The target is an HPt domain-containing protein from an Alphaproteobacteria bacterium.

Target sequence: MNDGNGKTADGPGAQIFSPPNSVRQKVTGSGGPTPEMLAKADAAIKKMTEDYPSWAINEVDRLGELIQLEADDQKGDQERLKEAYKLSHDMRGQGGSFGYPMITGVAGSFCNFVNSLDAIDGKAVDILQAHVKAMRAVLQNRIAGDGGPIGAKILDGLNKAVAKYAASKG

Starting nanobody, numbered sequentially along its chain: QVQLQESGGGLVQAGGSLRLSCVASGRVFPNMYYVWFRQAPGKERKFVAAIRFRLTVSAESVKGRFTISRDNAKNTVHLQMNSLKPEDTAVYYCHSIDLEEGADYWGKGTQVTVSS

Every structure and outcome here comes from a computer prediction, not from a measurement.

## Candidate 1: Y33->V

We begin in the binder's CDR1 with Y33->V, replacing a tyrosine that rests on the target's I45 and M48. The candidate ranks far better and becomes the current lead. Valine keeps only the I45 contact, and the binder's framework resettles, with F37 moving from target K40 and A41 to M37. The smaller side chain probably lets the nanobody sit more comfortably against this helix.

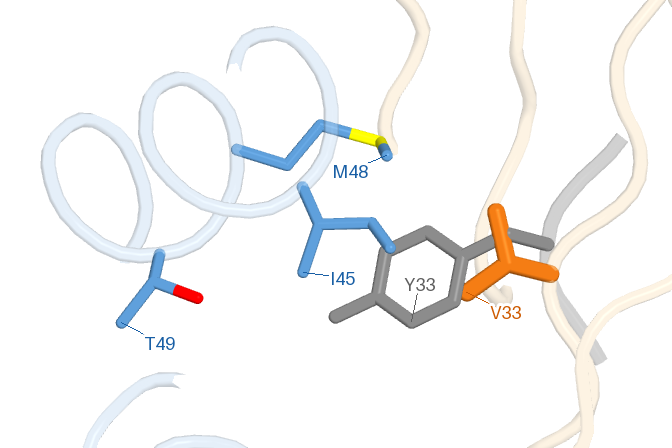
Y33->V beside target I45 and M48, with the old side chain gray, the new one orange and target residues blue. In every panel, a dashed line is a polar contact in that particular model; the text follows the consensus of the predictions, so the two can differ.

## Candidate 2: L99->S + E100->L + G102->P

Next we move to CDR3, where L99 lies against target I45, E100 grazes T8, and G102 brushes R24 and Q25. Predicted binding is reduced, so we keep the current lead. The pose shifts, and none of the new residues holds a steady contact. Losing the hydrophobic leucine could be the cost, as could stiffening the loop with proline.

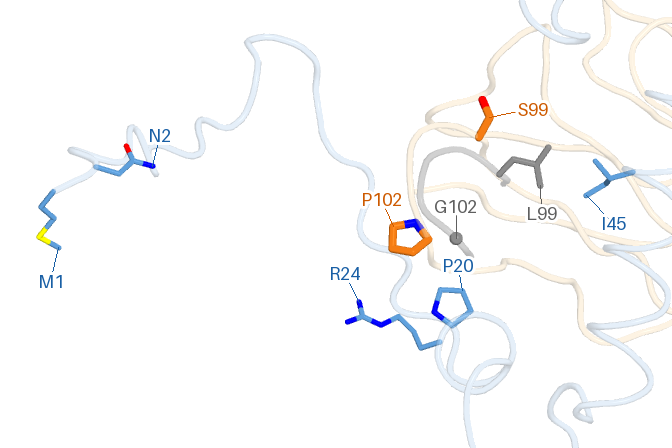
G102->P and L99->S, with target R24 and I45.

## Candidate 3: R52->F

In CDR2, R52 leans on target M48 and F98 and hydrogen-bonds to the backbone of S97. With phenylalanine there, the design ranks far worse, and the prediction cannot place it reliably. A phenyl ring cannot donate that hydrogen bond, which may be an anchor this version of the binder needs.

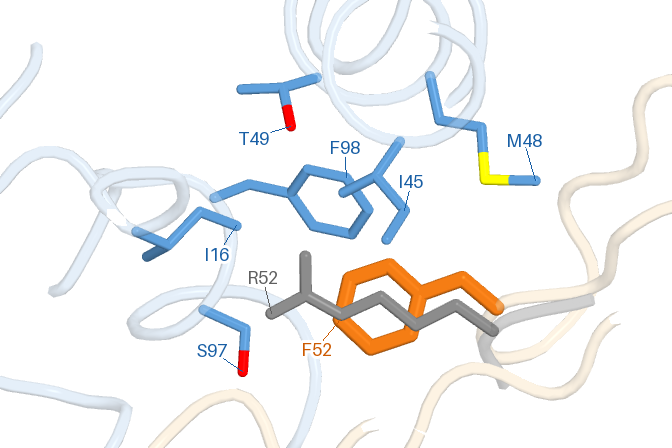
R52->F among target I45, M48, S97 and F98.

## Candidate 4: R52->Y + E100->T + G102->H

The same arginine, on target M48, S97 and F98, now becomes tyrosine, while E100 and G102, which only skim the target, also change. Predicted binding is greatly reduced. No trustworthy pose emerges, so we have no new contacts to read. Given candidate 3, the arginine's removal is the natural suspect.

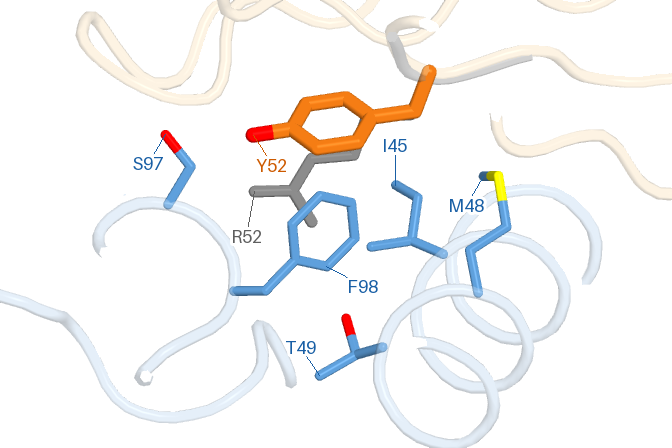
R52->Y laid onto the earlier design's pose, near target M48, S97 and F98.

## Candidate 5: D104->H

The binder's D104, in CDR3, lies against target R24 and forms a salt bridge with it. Swapping in histidine leaves predicted binding essentially unchanged, and the edit is not kept. In a shifted pose, H104 rests on target L38. It looks like an even trade of a charge pair for a nonpolar contact.

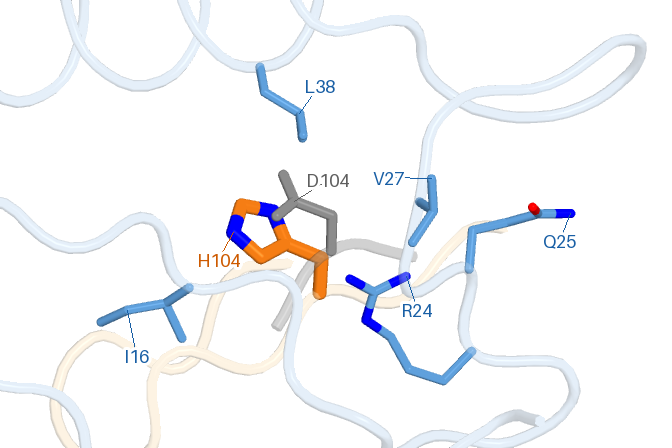
D104->H, with target R24, V27 and L38.

## Candidate 6: R52->F + V57->D + G102->K

Here the old residues are R52, on target M48, S97 and F98; V57, on K47 and M48; and G102, just reaching R24 and Q25. This combination ranks better, and all three edits go into the current lead.

F52 nestles among target I45, M48, S97 and F98, a largely hydrophobic patch that suits a ring. D57 keeps valine's contacts, and K102 has no stable partner. Remember that R52->F alone ranks far worse, so one or both companions must change how it is tolerated. An aspartate near the target's positive K47 might help, but the contacts do not settle it.

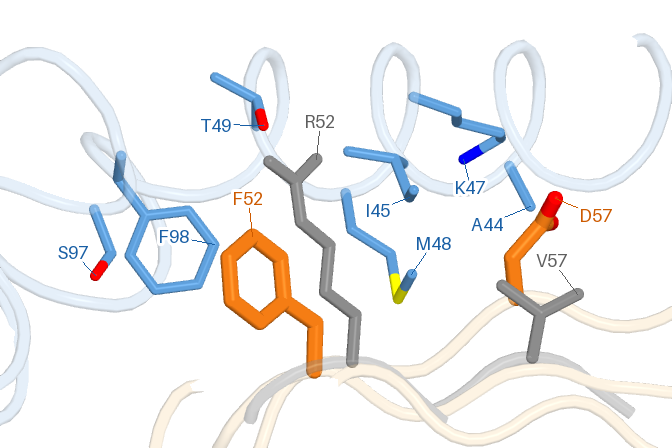
R52->F and V57->D, with target I45, K47, M48 and F98.

## Candidate 7: R54->K + L99->R + D104->H

In the current lead, R54 lies on target W55, L99 touches I45, and D104 now only grazes L38. Predicted binding is improved, and we carry all three edits forward.

The pose shifts, and each new residue gains something. K54 keeps W55 and forms a salt bridge with target D90. R99 keeps I45 and hydrogen-bonds to the backbone of S97, while H104 settles onto L38. Long basic side chains can both pack and make polar bonds, which may explain the gain, though we cannot credit any single edit.

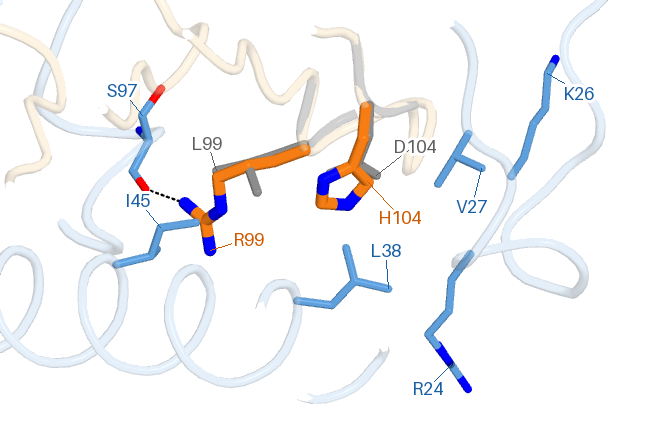
D104->H and L99->R near target L38, I45 and S97, with the old binder laid onto the new pose.

## Candidate 8: F52->Y + I97->Y + Y105->N

Binder F52 occupies the target patch of I45, M48, S97 and F98, I97 brushes A41 and I45, and Y105 has no lasting contact. The candidate ranks worse. As the pose moves, Y52 loses S97, although Y97 meets I45 and K54 gains a salt bridge to target E59. Added contacts evidently guarantee nothing, and the two new tyrosines may crowd the interface.

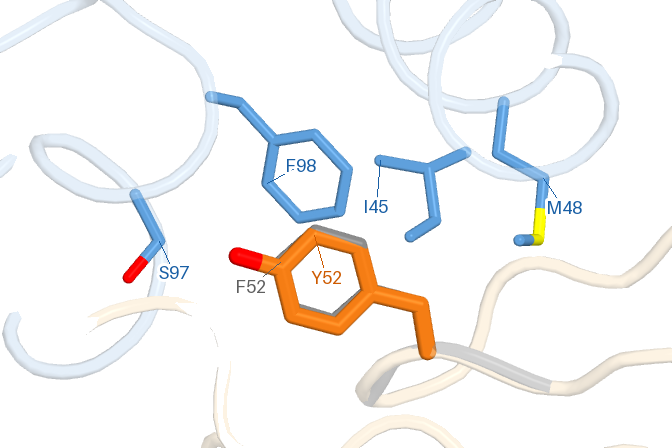
F52->Y near target I45, M48, S97 and F98, with the old binder laid onto the new pose.

## Candidate 9: V33->A + F52->Q + K102->G

Now we edit V33, which touches target I45, along with F52 in its hydrophobic patch and K102, which skims V23 and R24. Predicted binding is sharply reduced. A33 still reaches I45, but Q52 retains only F98, and in the altered pose binder D57 leaves target M48. A polar amide is probably a poor substitute for the ring on this surface.

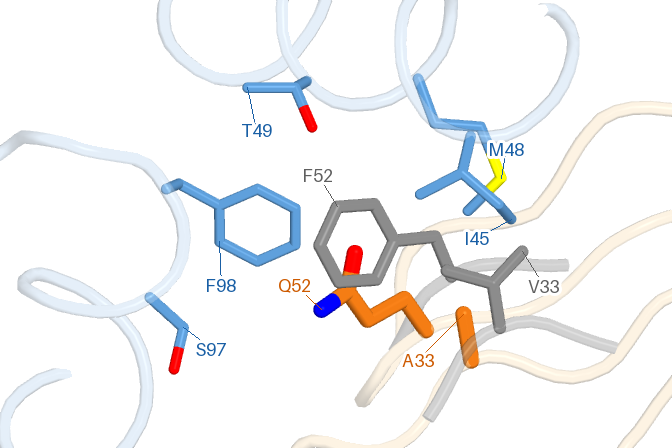
F52->Q and V33->A, with target I45, M48 and F98.

## Candidate 10: V33->Y + R99->L + K102->G

These edits restore three starting residues. At present V33 and R99 share target I45, R99 bonds to the S97 backbone, and K102 grazes V23 and R24. The design ranks far worse, with no dependable pose. That fits candidate 1's suggestion that tyrosine is too bulky at position 33, though the other reversions may contribute.

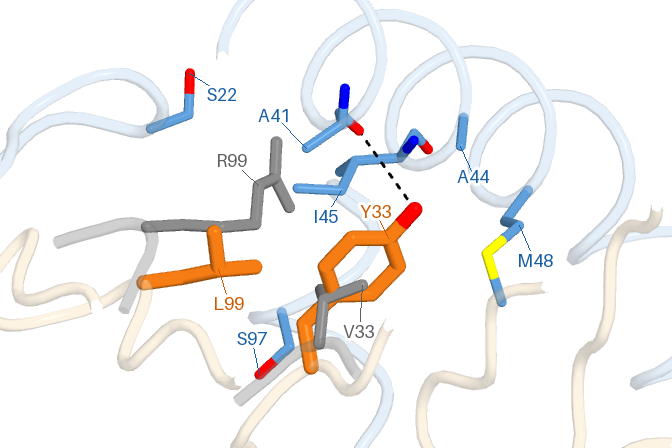
V33->Y and R99->L, with target I45, M48 and S97.

## Candidate 11: I51->K + L55->F + Y105->N

The binder's L55 sits among target M48, D51, Y52, W55 and F98. Its I51 just reaches M48, and Y105 has no regular partner. We see a large reduction in predicted binding. In a shifted pose, F55 loses D51 and Y52, K51 holds nothing, and N105 touches target T28. Leucine's branched shape may fit here better than a flat ring, and the new charge at binder position 51 could also disturb CDR2.

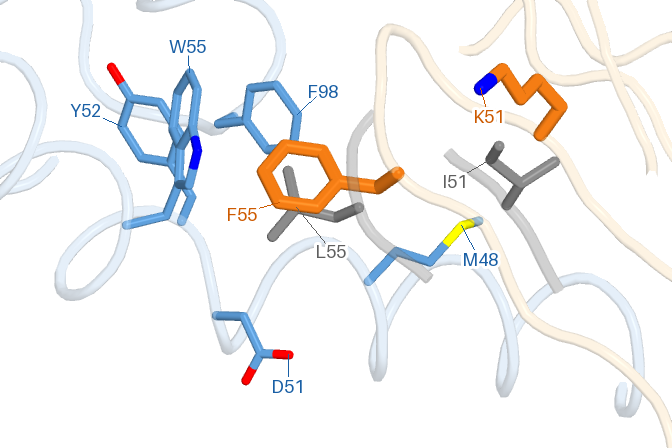
L55->F and I51->K, with target M48, D51, Y52 and W55.

## Candidate 12: I51->Y + F53->P + K102->D

Binder F53 covers target G93, Q94, S97 and F98, whereas I51 lightly touches M48 and K102 skims V23 and R24. This one ranks far worse, and its placement is too uncertain to interpret. Proline removes the aromatic surface and constrains the CDR2 backbone, making it a plausible cause, though it is not tested alone.

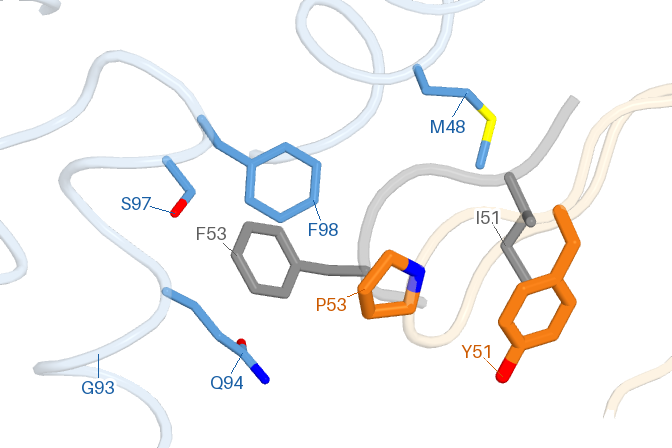
F53->P and I51->Y, with target M48, G93, Q94 and F98.

## Candidate 13: R27->I

Back in CDR1, R27 makes no sustained contact with the target. With isoleucine, the design ranks about level, and the current lead stays. I27 finds no partner either, which probably explains the indifference. The pose does shift, and binder R45 loses its hydrogen bond to target G31 at no apparent cost.

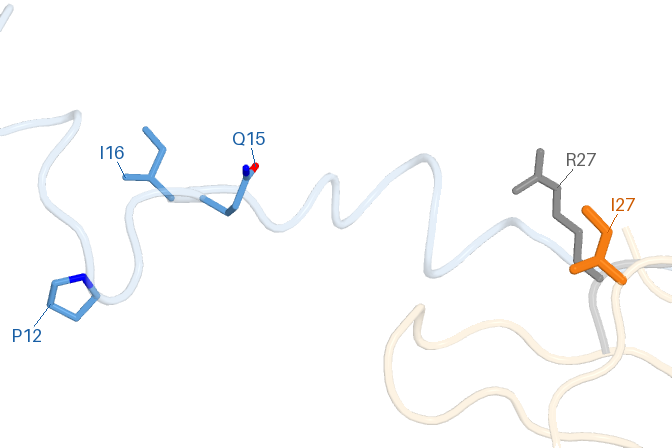
R27->I, with target P12, Q15 and I16.

## Candidate 14: A103->R

The binder's A103 lies in CDR3 without steadily touching the target. Predicted binding is about unchanged with arginine, and we leave the edit behind. Although the pose moves, the longer side chain also stays unengaged, so this position seems to contribute little.

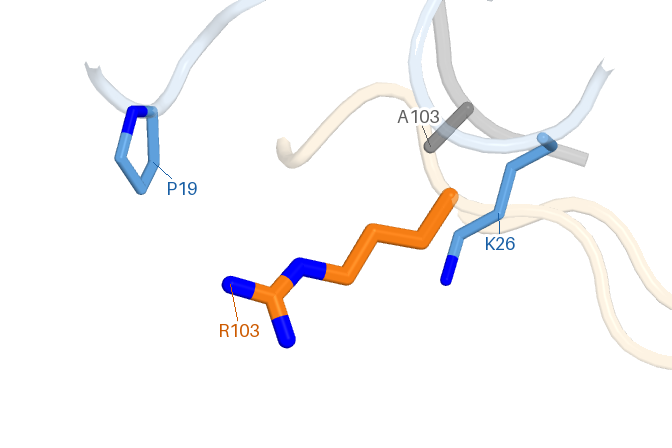
A103->R, with target P19 and K26.

## Candidate 15: V33->A + S58->Y + H104->D

Going in, V33 rests on target I45, H104 rests on L38, and S58 has no firm contact. The result ranks worse. A33 keeps I45, Y58 remains free, and D104 only brushes target S18, R24 and L38. The shift also takes binder F52 off S97. Thinner packing may outweigh a new salt bridge between binder D57 and target K47.

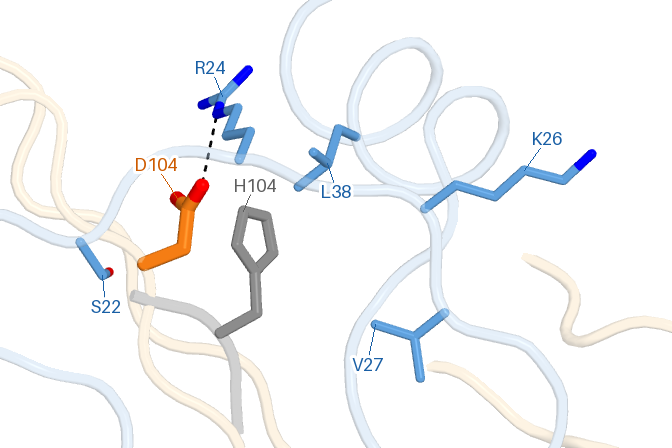
H104->D, with target R24, K26 and L38.

## Candidate 16: R27->M + E101->T + H104->S

Of these three binder residues, only H104 consistently touches the target, at L38. Predicted binding is reduced. None of the replacements makes a steady contact, and binder F52 slips off target I45 and S97, even as N31 gains a hydrogen bond to S97. Histidine may help steady the current lead's pose, although it brings no gain on its own in candidate 5.

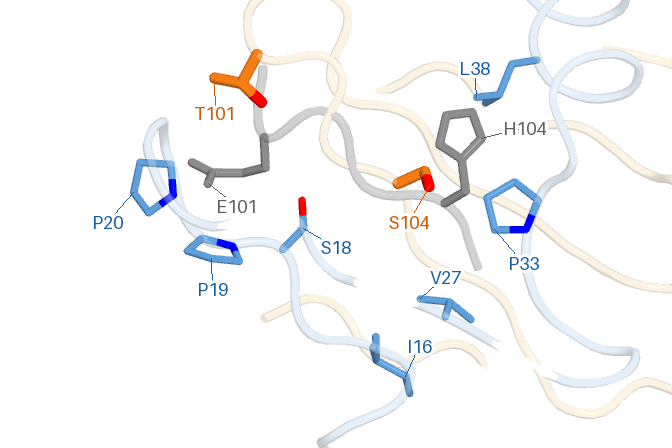
H104->S and E101->T, with target V27, P33 and L38.

## Candidate 17: F52->M + F53->N + K54->F

Three CDR2 neighbours change together. F52 and F53 share target S97 and F98, while K54 lies on W55 and pairs with D90. The candidate ranks worse, despite staying well engaged in its new pose. M52 touches target I45, M48, T49 and F98, N53 hydrogen-bonds to S97, and F54 meets Y52, W55, Q94 and F98. These contacts apparently fail to repay the loss of the two original rings and the salt bridge.

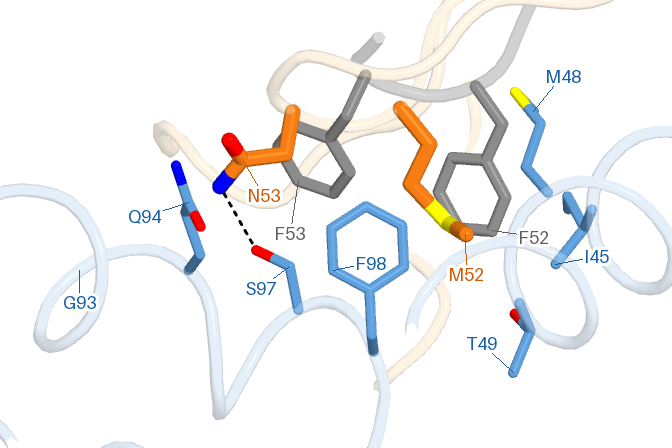
F52->M and F53->N, with target M48, Q94, S97 and F98.

## Candidate 18: R27->L + L55->R + Y105->N

Binder L55 is surrounded by target M48, D51, Y52, W55 and F98, while R27 and Y105 lack stable partners. Predicted binding is greatly reduced. The pose shifts, R55 loses D51 and Y52, and L27 and N105 remain unengaged. A charge probably suits this mostly hydrophobic site poorly. Notice, though, that Y105->N accompanies both edits at position 55, so we cannot separate their effects.

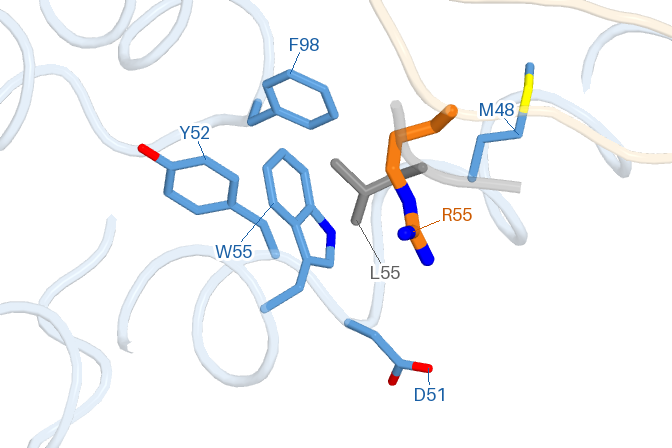
L55->R among target M48, D51, Y52, W55 and F98.

## What this target wants

The best design overall is candidate 7, which ranks far better than the start and has a confidently predicted interface. It carries Y33->V + R52->F + R54->K + V57->D + L99->R + G102->K + D104->H.

Final sequence: QVQLQESGGGLVQAGGSLRLSCVASGRVFPNMVYVWFRQAPGKERKFVAAIFFKLTDSAESVKGRFTISRDNAKNTVHLQMNSLKPEDTAVYYCHSIDREEKAHYWGKGTQVTVSS

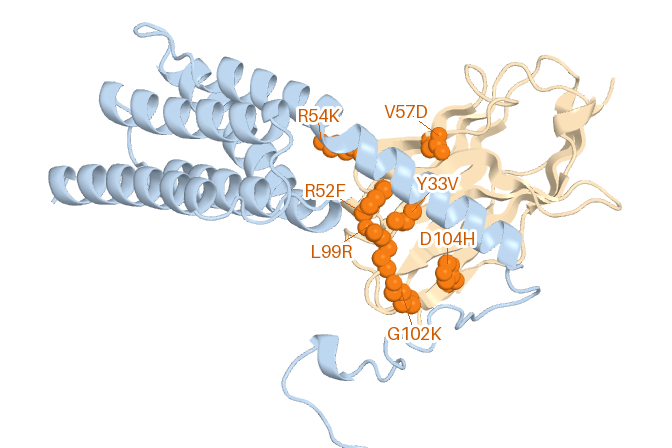
The whole final complex, with the target pale blue, the binder pale orange and side chains that differ from the start as orange spheres.

So what do the predictions favor? At the centre, they favor a hydrophobic CDR2 around the target's M48 and F98: phenylalanine at binder positions 52 and 53, and leucine at 55. F52 comes with a condition, since it enters successfully only alongside D57 and K102. Next door, a compact valine at binder position 33, against target I45, is the one gain traced to a single edit.

Around that centre, they favor a set of edits that arrive together: K54 pairing with target D90, R99 spanning target I45 and the S97 backbone, and H104 on target L38. The framework extends the interface, with F37 and R45 on target M37, F47 on K40 and A44, and W106 on the loop from V27 to P33.

The predictions argue against tyrosine at binder position 33. With less certainty, because the edits come in groups, they also disfavor alanine there, trading away the rings at 52 and 53, a ring or positive charge at 55, and a small polar residue at 104 in the final design. The single edits at binder positions 27 and 103 make little difference. Above all, judge an edit in its context, because the same phenylalanine can rank far worse alone and still belong to the best design.